The nanobody described here covered a helical stretch near the C terminus of its target, a hydrogenase maturation factor. This surface was rich in charged side chains at one end and largely hydrophobic at the other. All structures and binding effects reported below were predicted by computation, and none was measured in the laboratory.

Target sequence: MCLAVPAKIISVEDGVAEVDLNGTTYKASLMLTPEAKTGDYILLHTGYAIQVIDEKDALETLEIFKQMEML

Starting binder sequence: EVQLVESGGGLVQAGGSLRLSCAASGFTVSDYNMGWYRQAPGKQRVVVASILRNGNTIYPDSVKGRFTISRDNAKNTVYLQMNSLKPEDTAVYYCAKYIYDDDGAGQHWGQGTQVTVSS

Folding the sequences together gives this model.
């Protein structure tokens, strides 16, 4: 997918986050979002966390993607 | 009070175009994710376009390239431009405001506008 997708940070080590996206874990660089921490939601794009987003917006956006069968 | 009022539906021949409008009141459309859904007789209501707060748009494959969602923040209005219409696009089209609250994800709906595409 070419879209940025919301994901939850489950751990952070040395500038790299493990993020949960619909039950699957991915790695995301925090180079662009160094303030991000465990428990935050981020937009995942091309291996980067490009933005920290609020939880309600993340969950709402994930529901839209689910309804369009994109996850 | 949140209100969504759809207009612009009607009867159109296959291959034709329509533009639907959704006039919103009680909130600012650019502060929320907004969408268009449709419901054909006997079927579930399904999403056909969404516009996110950041302006990004999302479409299912069935309408991608034919439908375009947009908004005019000055008029507090969301649009759906429908091109290359097919008989299977016949449905009641609903404007939606996405919400997330204590009950989970949901939508506020308008009353709907009928689109009928004749072959």

Residues were numbered sequentially along each chain, without an antibody numbering scheme. In the starting design, the binder's CDR3 loop lay along target residues K56 to I64, CDR1 reached E60 and I64, and CDR2 met D57 at one end and F65, M68 and M70 at the other. Framework residues of the binder covered the target's Q67 and M68. Each mutant carried a single substitution, chosen by a script and made in the incumbent, the best design up to that point, against which it was then compared.

## Mutant 1: Y98F

Binder Y98, in CDR3, rested against target E60 and I64, and Y98F removed its hydroxyl group. Predicted binding was essentially unchanged, so the starting design remained the incumbent. Phenylalanine made the same contacts, which suggested that the ring did the packing and the hydroxyl added little.

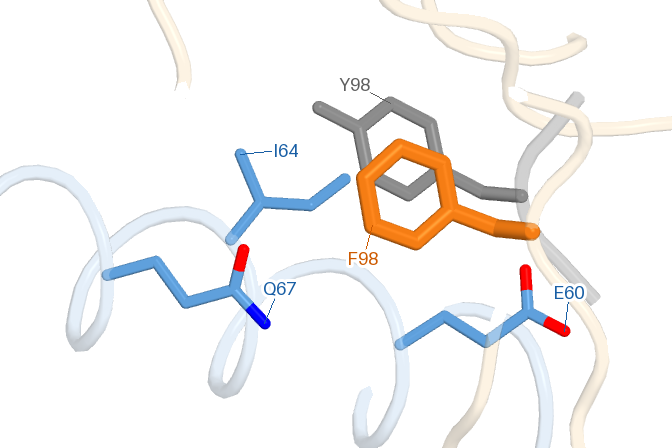
Y98F beside target E60, I64 and Q67, with the old side chain in gray, the new one in orange and target residues in blue. Throughout, dashed lines are the polar contacts of just the one model drawn; the description keeps to bonds found in a majority of the models.

## Mutant 2: S50W

S50W put tryptophan in place of a small CDR2 serine that only grazed target I64 and M68. The result was a large predicted loss, and serine was kept. The mutant could not be placed reliably on the target, perhaps because the indole needed more room than the helix left at this point.

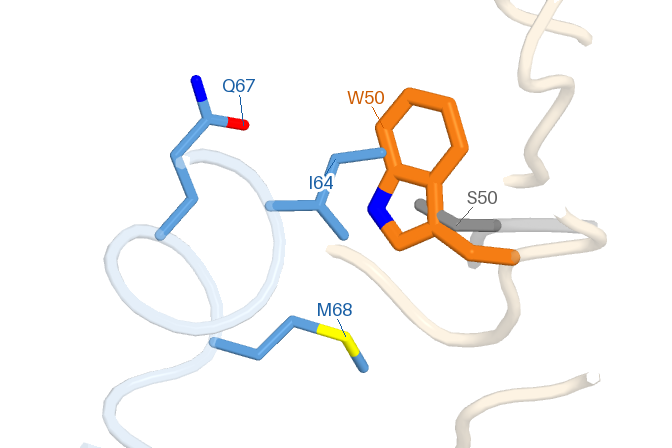
S50W with target I64, Q67 and M68.

## Mutant 3: I58L

In CDR2, binder I58 lay on the hydrophobic patch formed by target F65, M68 and M70. Exchanging it for its isomer, I58L, gave a predicted gain, and this mutant became the incumbent. Leucine preserved those contacts and also reached L3, in a loop near the target's N terminus. Moving the branch point one carbon outward probably fitted the patch better without adding bulk.

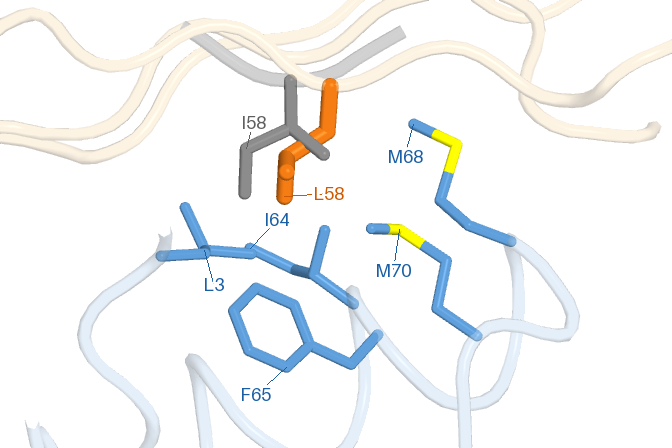
I58L among target L3, I64, F65, M68 and M70.

## Mutant 4: I99Y

I99Y introduced an aromatic ring at a CDR3 position whose backbone was hydrogen-bonded to target E60. This mutant was expected to be a stronger binder, and the substitution was carried forward with I58L. The tyrosine itself only brushed E60, without the backbone bond, but binder D102 gained a salt bridge to target K56. The benefit may therefore have been indirect, arising from a shift in how the loop lay.

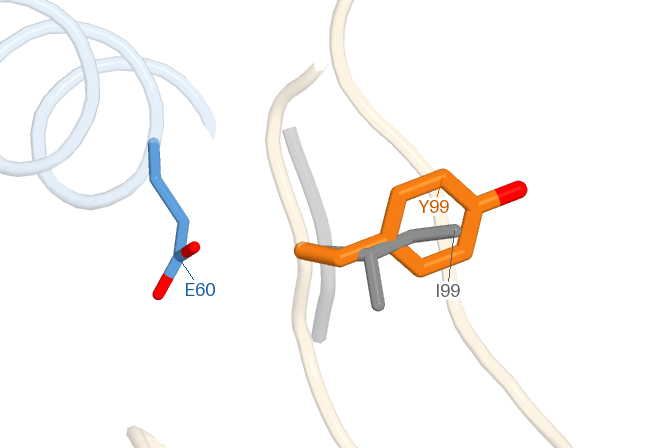
I99Y next to target E60.

## Mutant 5: S50L

S50L placed a branched aliphatic side chain where the binder's serine made glancing contact with target I64 and M68. Predicted binding fell sharply, and the incumbent stood. No dependable model of the complex emerged. Leucine was chemically suited to these hydrophobic neighbors, so its size was the likelier difficulty, as with tryptophan.

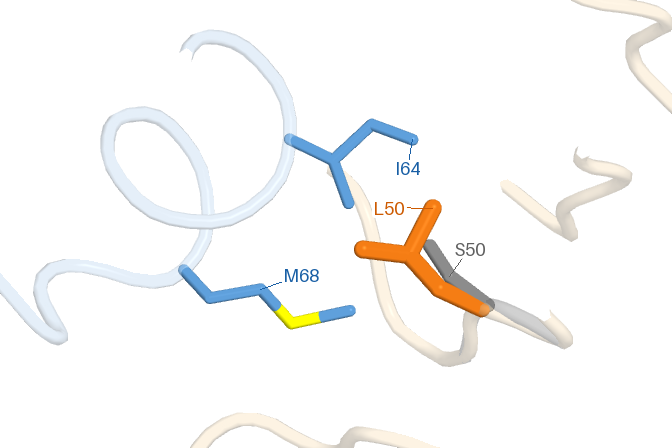
S50L overlaid on the incumbent's pose, with target I64 and M68.

## Mutant 6: Y100W

Binder Y100, in CDR3, lay against target K56, L59 and E60 and hydrogen-bonded to E60 through its backbone. Enlarging the ring with Y100W produced a predicted loss, and tyrosine stayed. Tryptophan held the same contacts and binder Y99 gained a backbone bond to target E60, but the salt bridge from binder D102 to target K56 disappeared. The larger ring may have nudged the loop out of the arrangement that supported this pair.

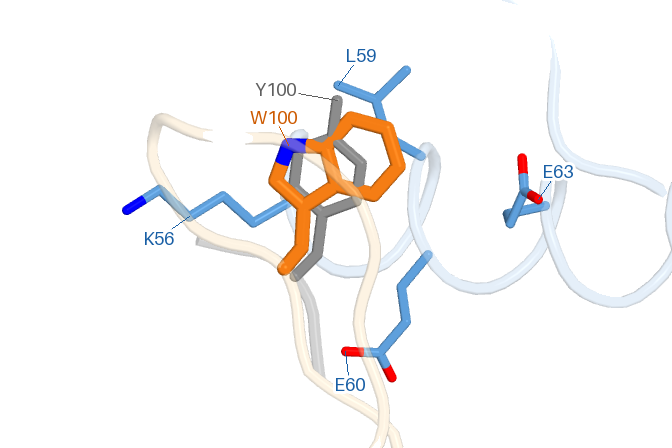
Y100W with target K56, L59, E60 and E63.

## Mutant 7: Y100K

Y100K replaced the same ring, seated on target K56, L59 and E60, with a flexible, positively charged chain. A much weaker binder was expected, and the mutant was set aside. Lysine kept the backbone bond and the contacts with K56 and L59, but not the packing against E60. Elsewhere, binder R53 and D102 lost their salt bridges to target E60 and K56, respectively, and binder A105 left target E63. New packing of binder R53 on target D57 and a backbone bond from binder Y99 to target E60 did not compensate. Losing the ring and adding a like charge beside K56 could both have contributed.

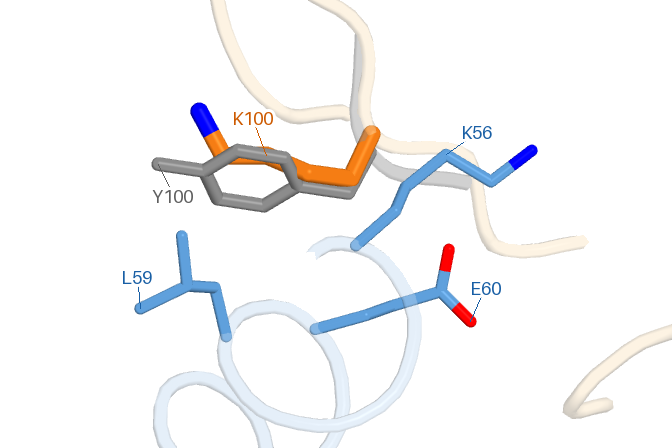
Y100K with target K56, L59 and E60.

## Mutant 8: Y98V

With Y98V, the binder's ring over target E60 and I64 gave way to a short, branched side chain. The predicted loss was large, leaving the incumbent in place. The mutant had no well-defined position on the target. Since phenylalanine had been tolerated, valine probably lacked the reach and flat surface needed to cover the helix.

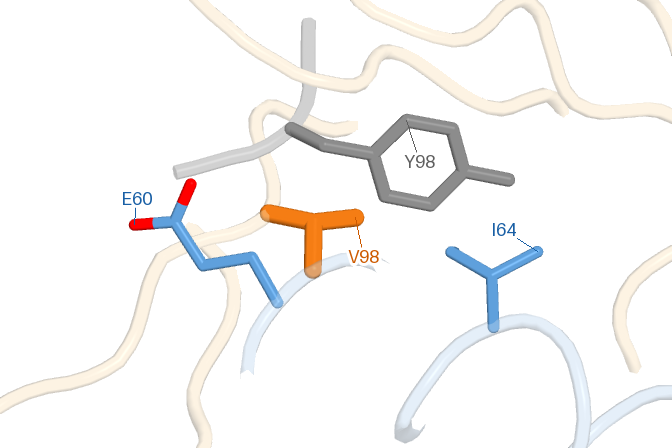
Y98V beside target E60 and I64.

## Mutant 9: S50M

S50M introduced a long, unbranched side chain at the binder serine that skimmed target I64 and M68. This mutant was expected to bind far more weakly and was not retained. Its placement on the target was uncertain. Even flexible methionine was apparently not accommodated, which strengthened the inference that space here was limited.

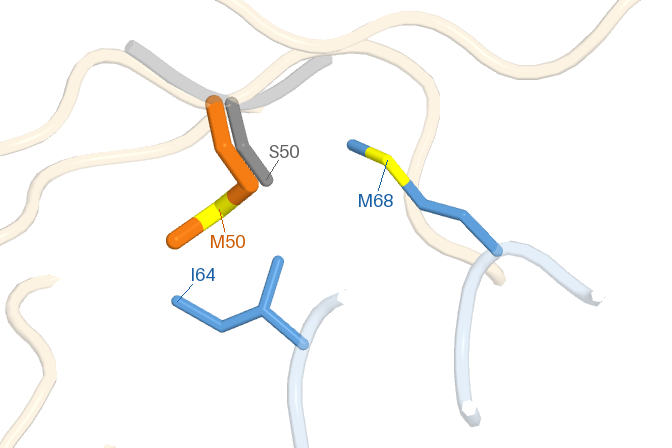
S50M beside target I64 and M68.

## Mutant 10: Y100D

Y100D substituted a short acidic residue for the binder tyrosine that covered target K56, L59 and E60. A large predicted loss followed, and the incumbent was unchanged. No trustworthy bound arrangement was found. Although aspartate might in principle have paired with K56, it removed the ring's packing surface and probably brought negative charge too close to target D57 and E60.

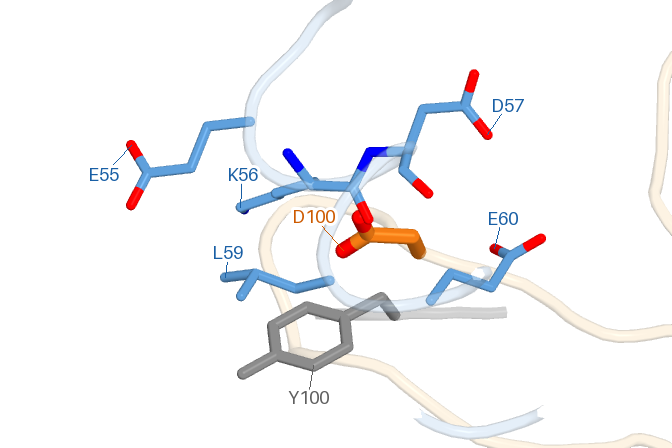
Y100D overlaid on the incumbent's pose, with target E55, K56, D57, L59 and E60.

## Mutant 11: L58W

Binder L58 sat among target L3, F65, M68 and M70, and L58W gave it a much larger hydrophobic side chain. The mutant was expected to be a far weaker binder, so leucine was retained. The complex could not be modelled with confidence. A patch that had distinguished leucine from isoleucine was probably too selective in shape for a rigid indole.

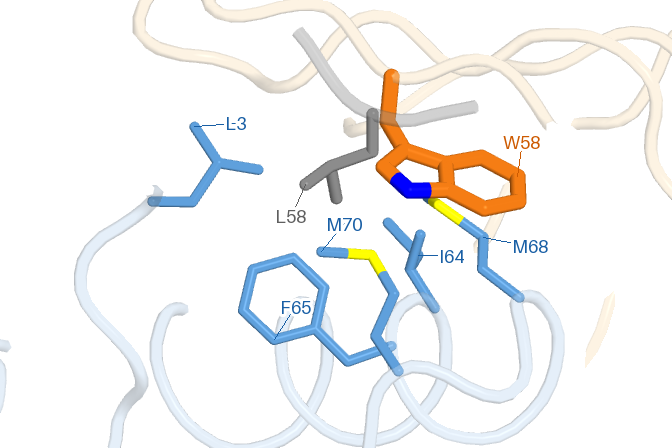
L58W among target L3, I64, F65, M68 and M70.

## Mutant 12: D101Q

D101Q neutralized and lengthened a CDR3 residue that had no persistent contact with the target. It brought a predicted loss and was dropped. Glutamine made no lasting contact either, but the neighboring binder D102 lost its salt bridge to target K56. Aspartate often stabilizes turns by bonding to nearby backbone, and D101 may have shaped the loop in this way.

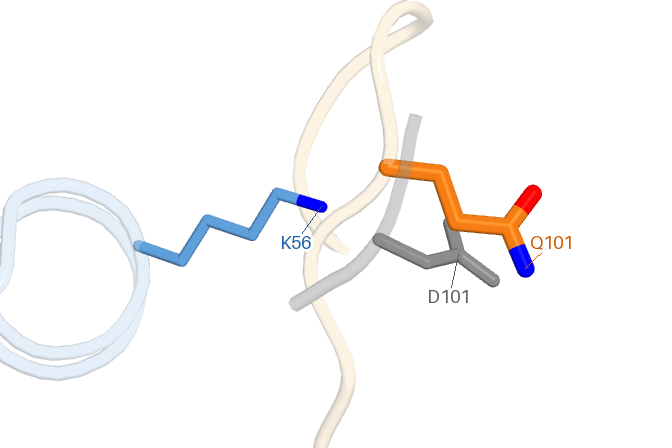
D101Q shown with target K56.

## Mutant 13: D101W

At the same binder position, where aspartate did not steadily engage the target, D101W installed a bulky aromatic group. The predicted loss was large, and aspartate stayed. Tryptophan found no stable partner, and the bridge between binder D102 and target K56 was again absent. This fitted a role for D101 in loop shape, although the contacts did not explain why tryptophan cost more than glutamine.

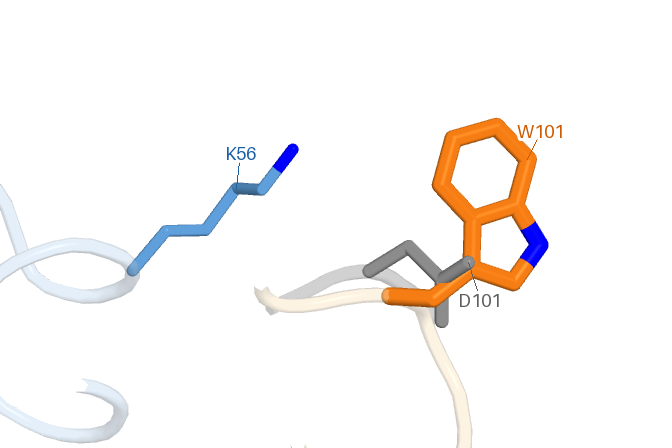
D101W shown with target K56.

## Mutant 14: Y98D

Y98D exchanged the binder's aromatic contact with target E60 and I64 for a carboxylate. Binding was predicted to be much weaker, and the substitution was discarded. The models gave no reliable pose. Like valine, aspartate lacked the ring, and repulsion from E60 or burial of its charge against I64 may have added to the cost.

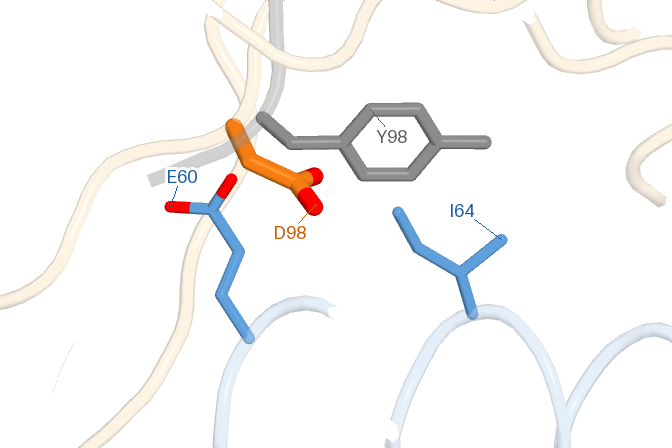
Y98D overlaid on the incumbent's pose, with target E60 and I64.

## Mutant 15: N56Q

Binder N56, in CDR2, made no consistent contact with the target, and N56Q lengthened it by one methylene group. The outcome was a predicted gain, and N56Q joined I58L and I99Y in the incumbent. Glutamine lay against target L3 and A4 and hydrogen-bonded to the backbone of A4. The extra length apparently brought the amide within reach of this loop, whose main chain offered a polar partner amid nonpolar side chains.

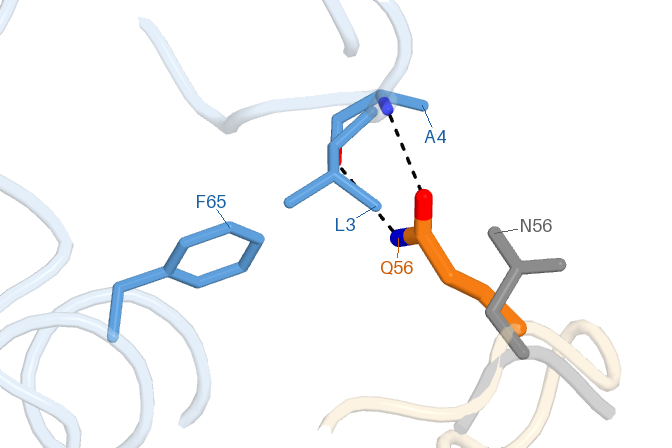
N56Q with target L3, A4 and F65.

## Mutant 16: N33Y

In CDR1, binder N33 hydrogen-bonded to target E60 and T61 and leaned on I64. Its replacement by tyrosine, N33Y, caused a large predicted loss and was not adopted. No convincing complex was obtained. The ring was probably too large for a site so close to the helix, with its hydroxyl too far out to reproduce the amide's bonds.

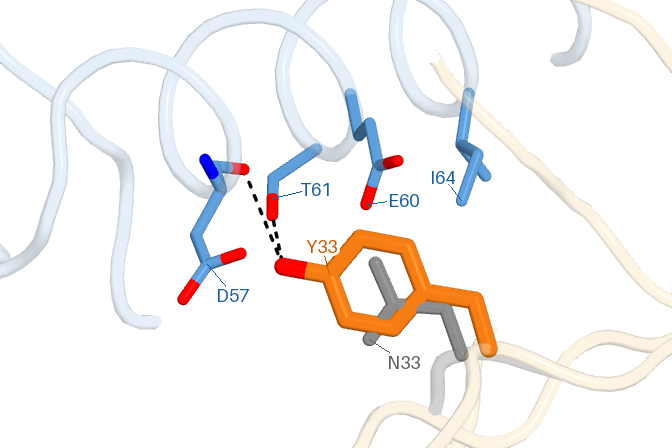
N33Y with target D57, E60, T61 and I64.

## Mutant 17: Y99R

Y99R put a positive charge at the CDR3 position where tyrosine lightly touched target E60. The mutant was expected to be a weaker binder, and tyrosine was kept. Arginine bonded to E60 through its backbone, as isoleucine had, but formed no salt bridge. Meanwhile, binder R53 lost its bridge to E60, and binder L52 and Y100 lost contact with target T61 and L59, respectively. Position 99 again seemed to act through the placement of other residues.

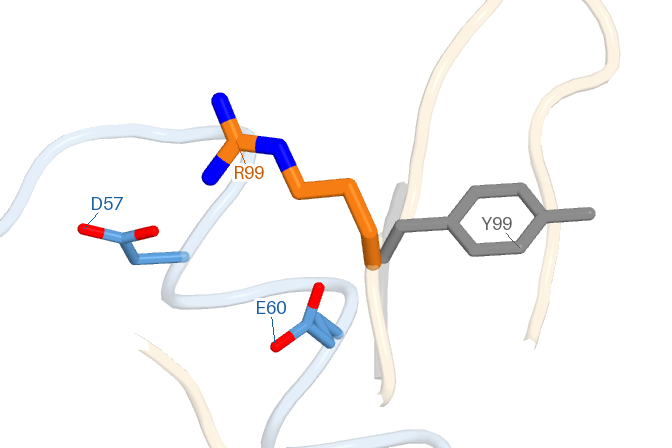
Y99R near target D57 and E60.

## Mutant 18: Q107G

Q107G removed a CDR3 side chain that only just reached target Q67. A predicted loss resulted, so the incumbent was retained. Glycine made no sustained contact with the target. So faint an interaction seemed an incomplete explanation, and the added backbone flexibility may also have loosened the base of the loop.

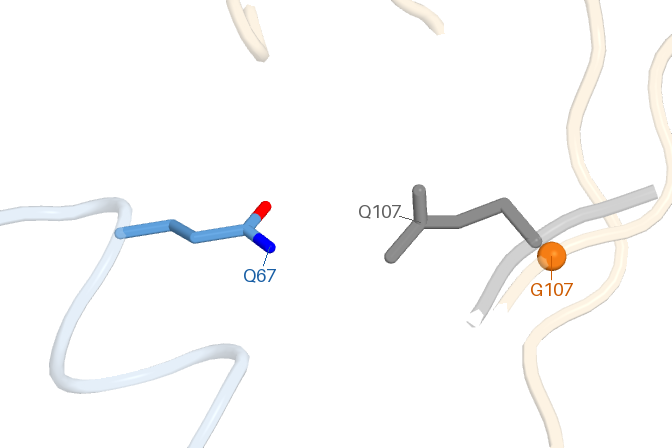
Q107G near target Q67.

## Mutant 19: N33V

N33V replaced the binder amide that bonded to target E60 and T61, and touched I64, with a nonpolar group of similar size. A far weaker binder was predicted, and asparagine remained. Valine still met I64 but could not form the hydrogen bonds. Binder Q56 also lost its packing on target A4, while target K56 lost its contact with binder Y100 and its bridge to binder D102. Together with N33Y, this suggested that the asparagine's bonds helped align the whole interface.

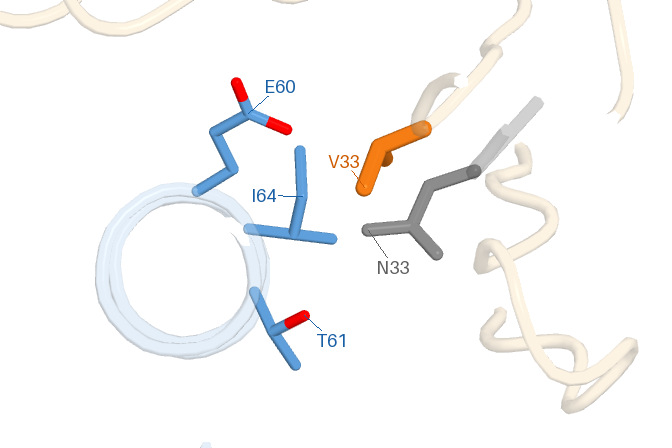
N33V with target E60, T61 and I64.

## The final design and the target's preferences

The best design overall was mutant 15, which combined N56Q, I58L and I99Y. It was expected to be a much stronger binder than the starting design, and its interface was modelled with confidence.

Final binder sequence: EVQLVESGGGLVQAGGSLRLSCAASGFTVSDYNMGWYRQAPGKQRVVVASILRNGQTLYPDSVKGRFTISRDNAKNTVYLQMNSLKPEDTAVYYCAKYYYDDDGAGQHWGQGTQVTVSS

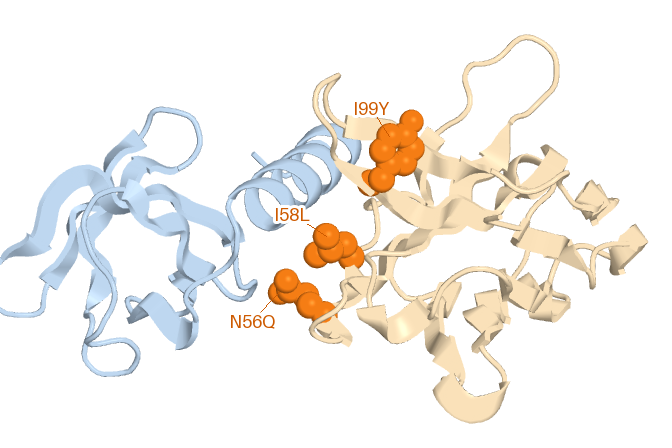
The whole final complex, with the target in pale blue, the binder in pale orange and side chains that differ from the start as orange spheres.

At the center of the target helix, the predictions favored a compact hydrogen-bonding amide at binder position 33, facing target E60 and T61, and tyrosine or phenylalanine at binder position 98, over target E60 and I64. At the charged end they favored tyrosine at binder position 100, with salt bridges from binder D102 to target K56 and from binder R53 to target D57 and E60. Binder Y99 and D101 were preferred despite little direct contact, probably for their influence on loop shape.

At the hydrophobic end, the predictions favored leucine at binder position 58, against target L3, F65, M68 and M70, and glutamine at binder position 56, long enough to reach the backbone of target A4. Binder Y37, V47 and P60 covered target Q67 and M68 but were never varied. The changes to avoid, by these predictions, were bulk at binder position 50, tryptophan at 58, loss of the amide at 33 or the ring at 98, a charge or larger ring at 100, arginine at 99, replacement of the aspartate at 101, and glycine at 107.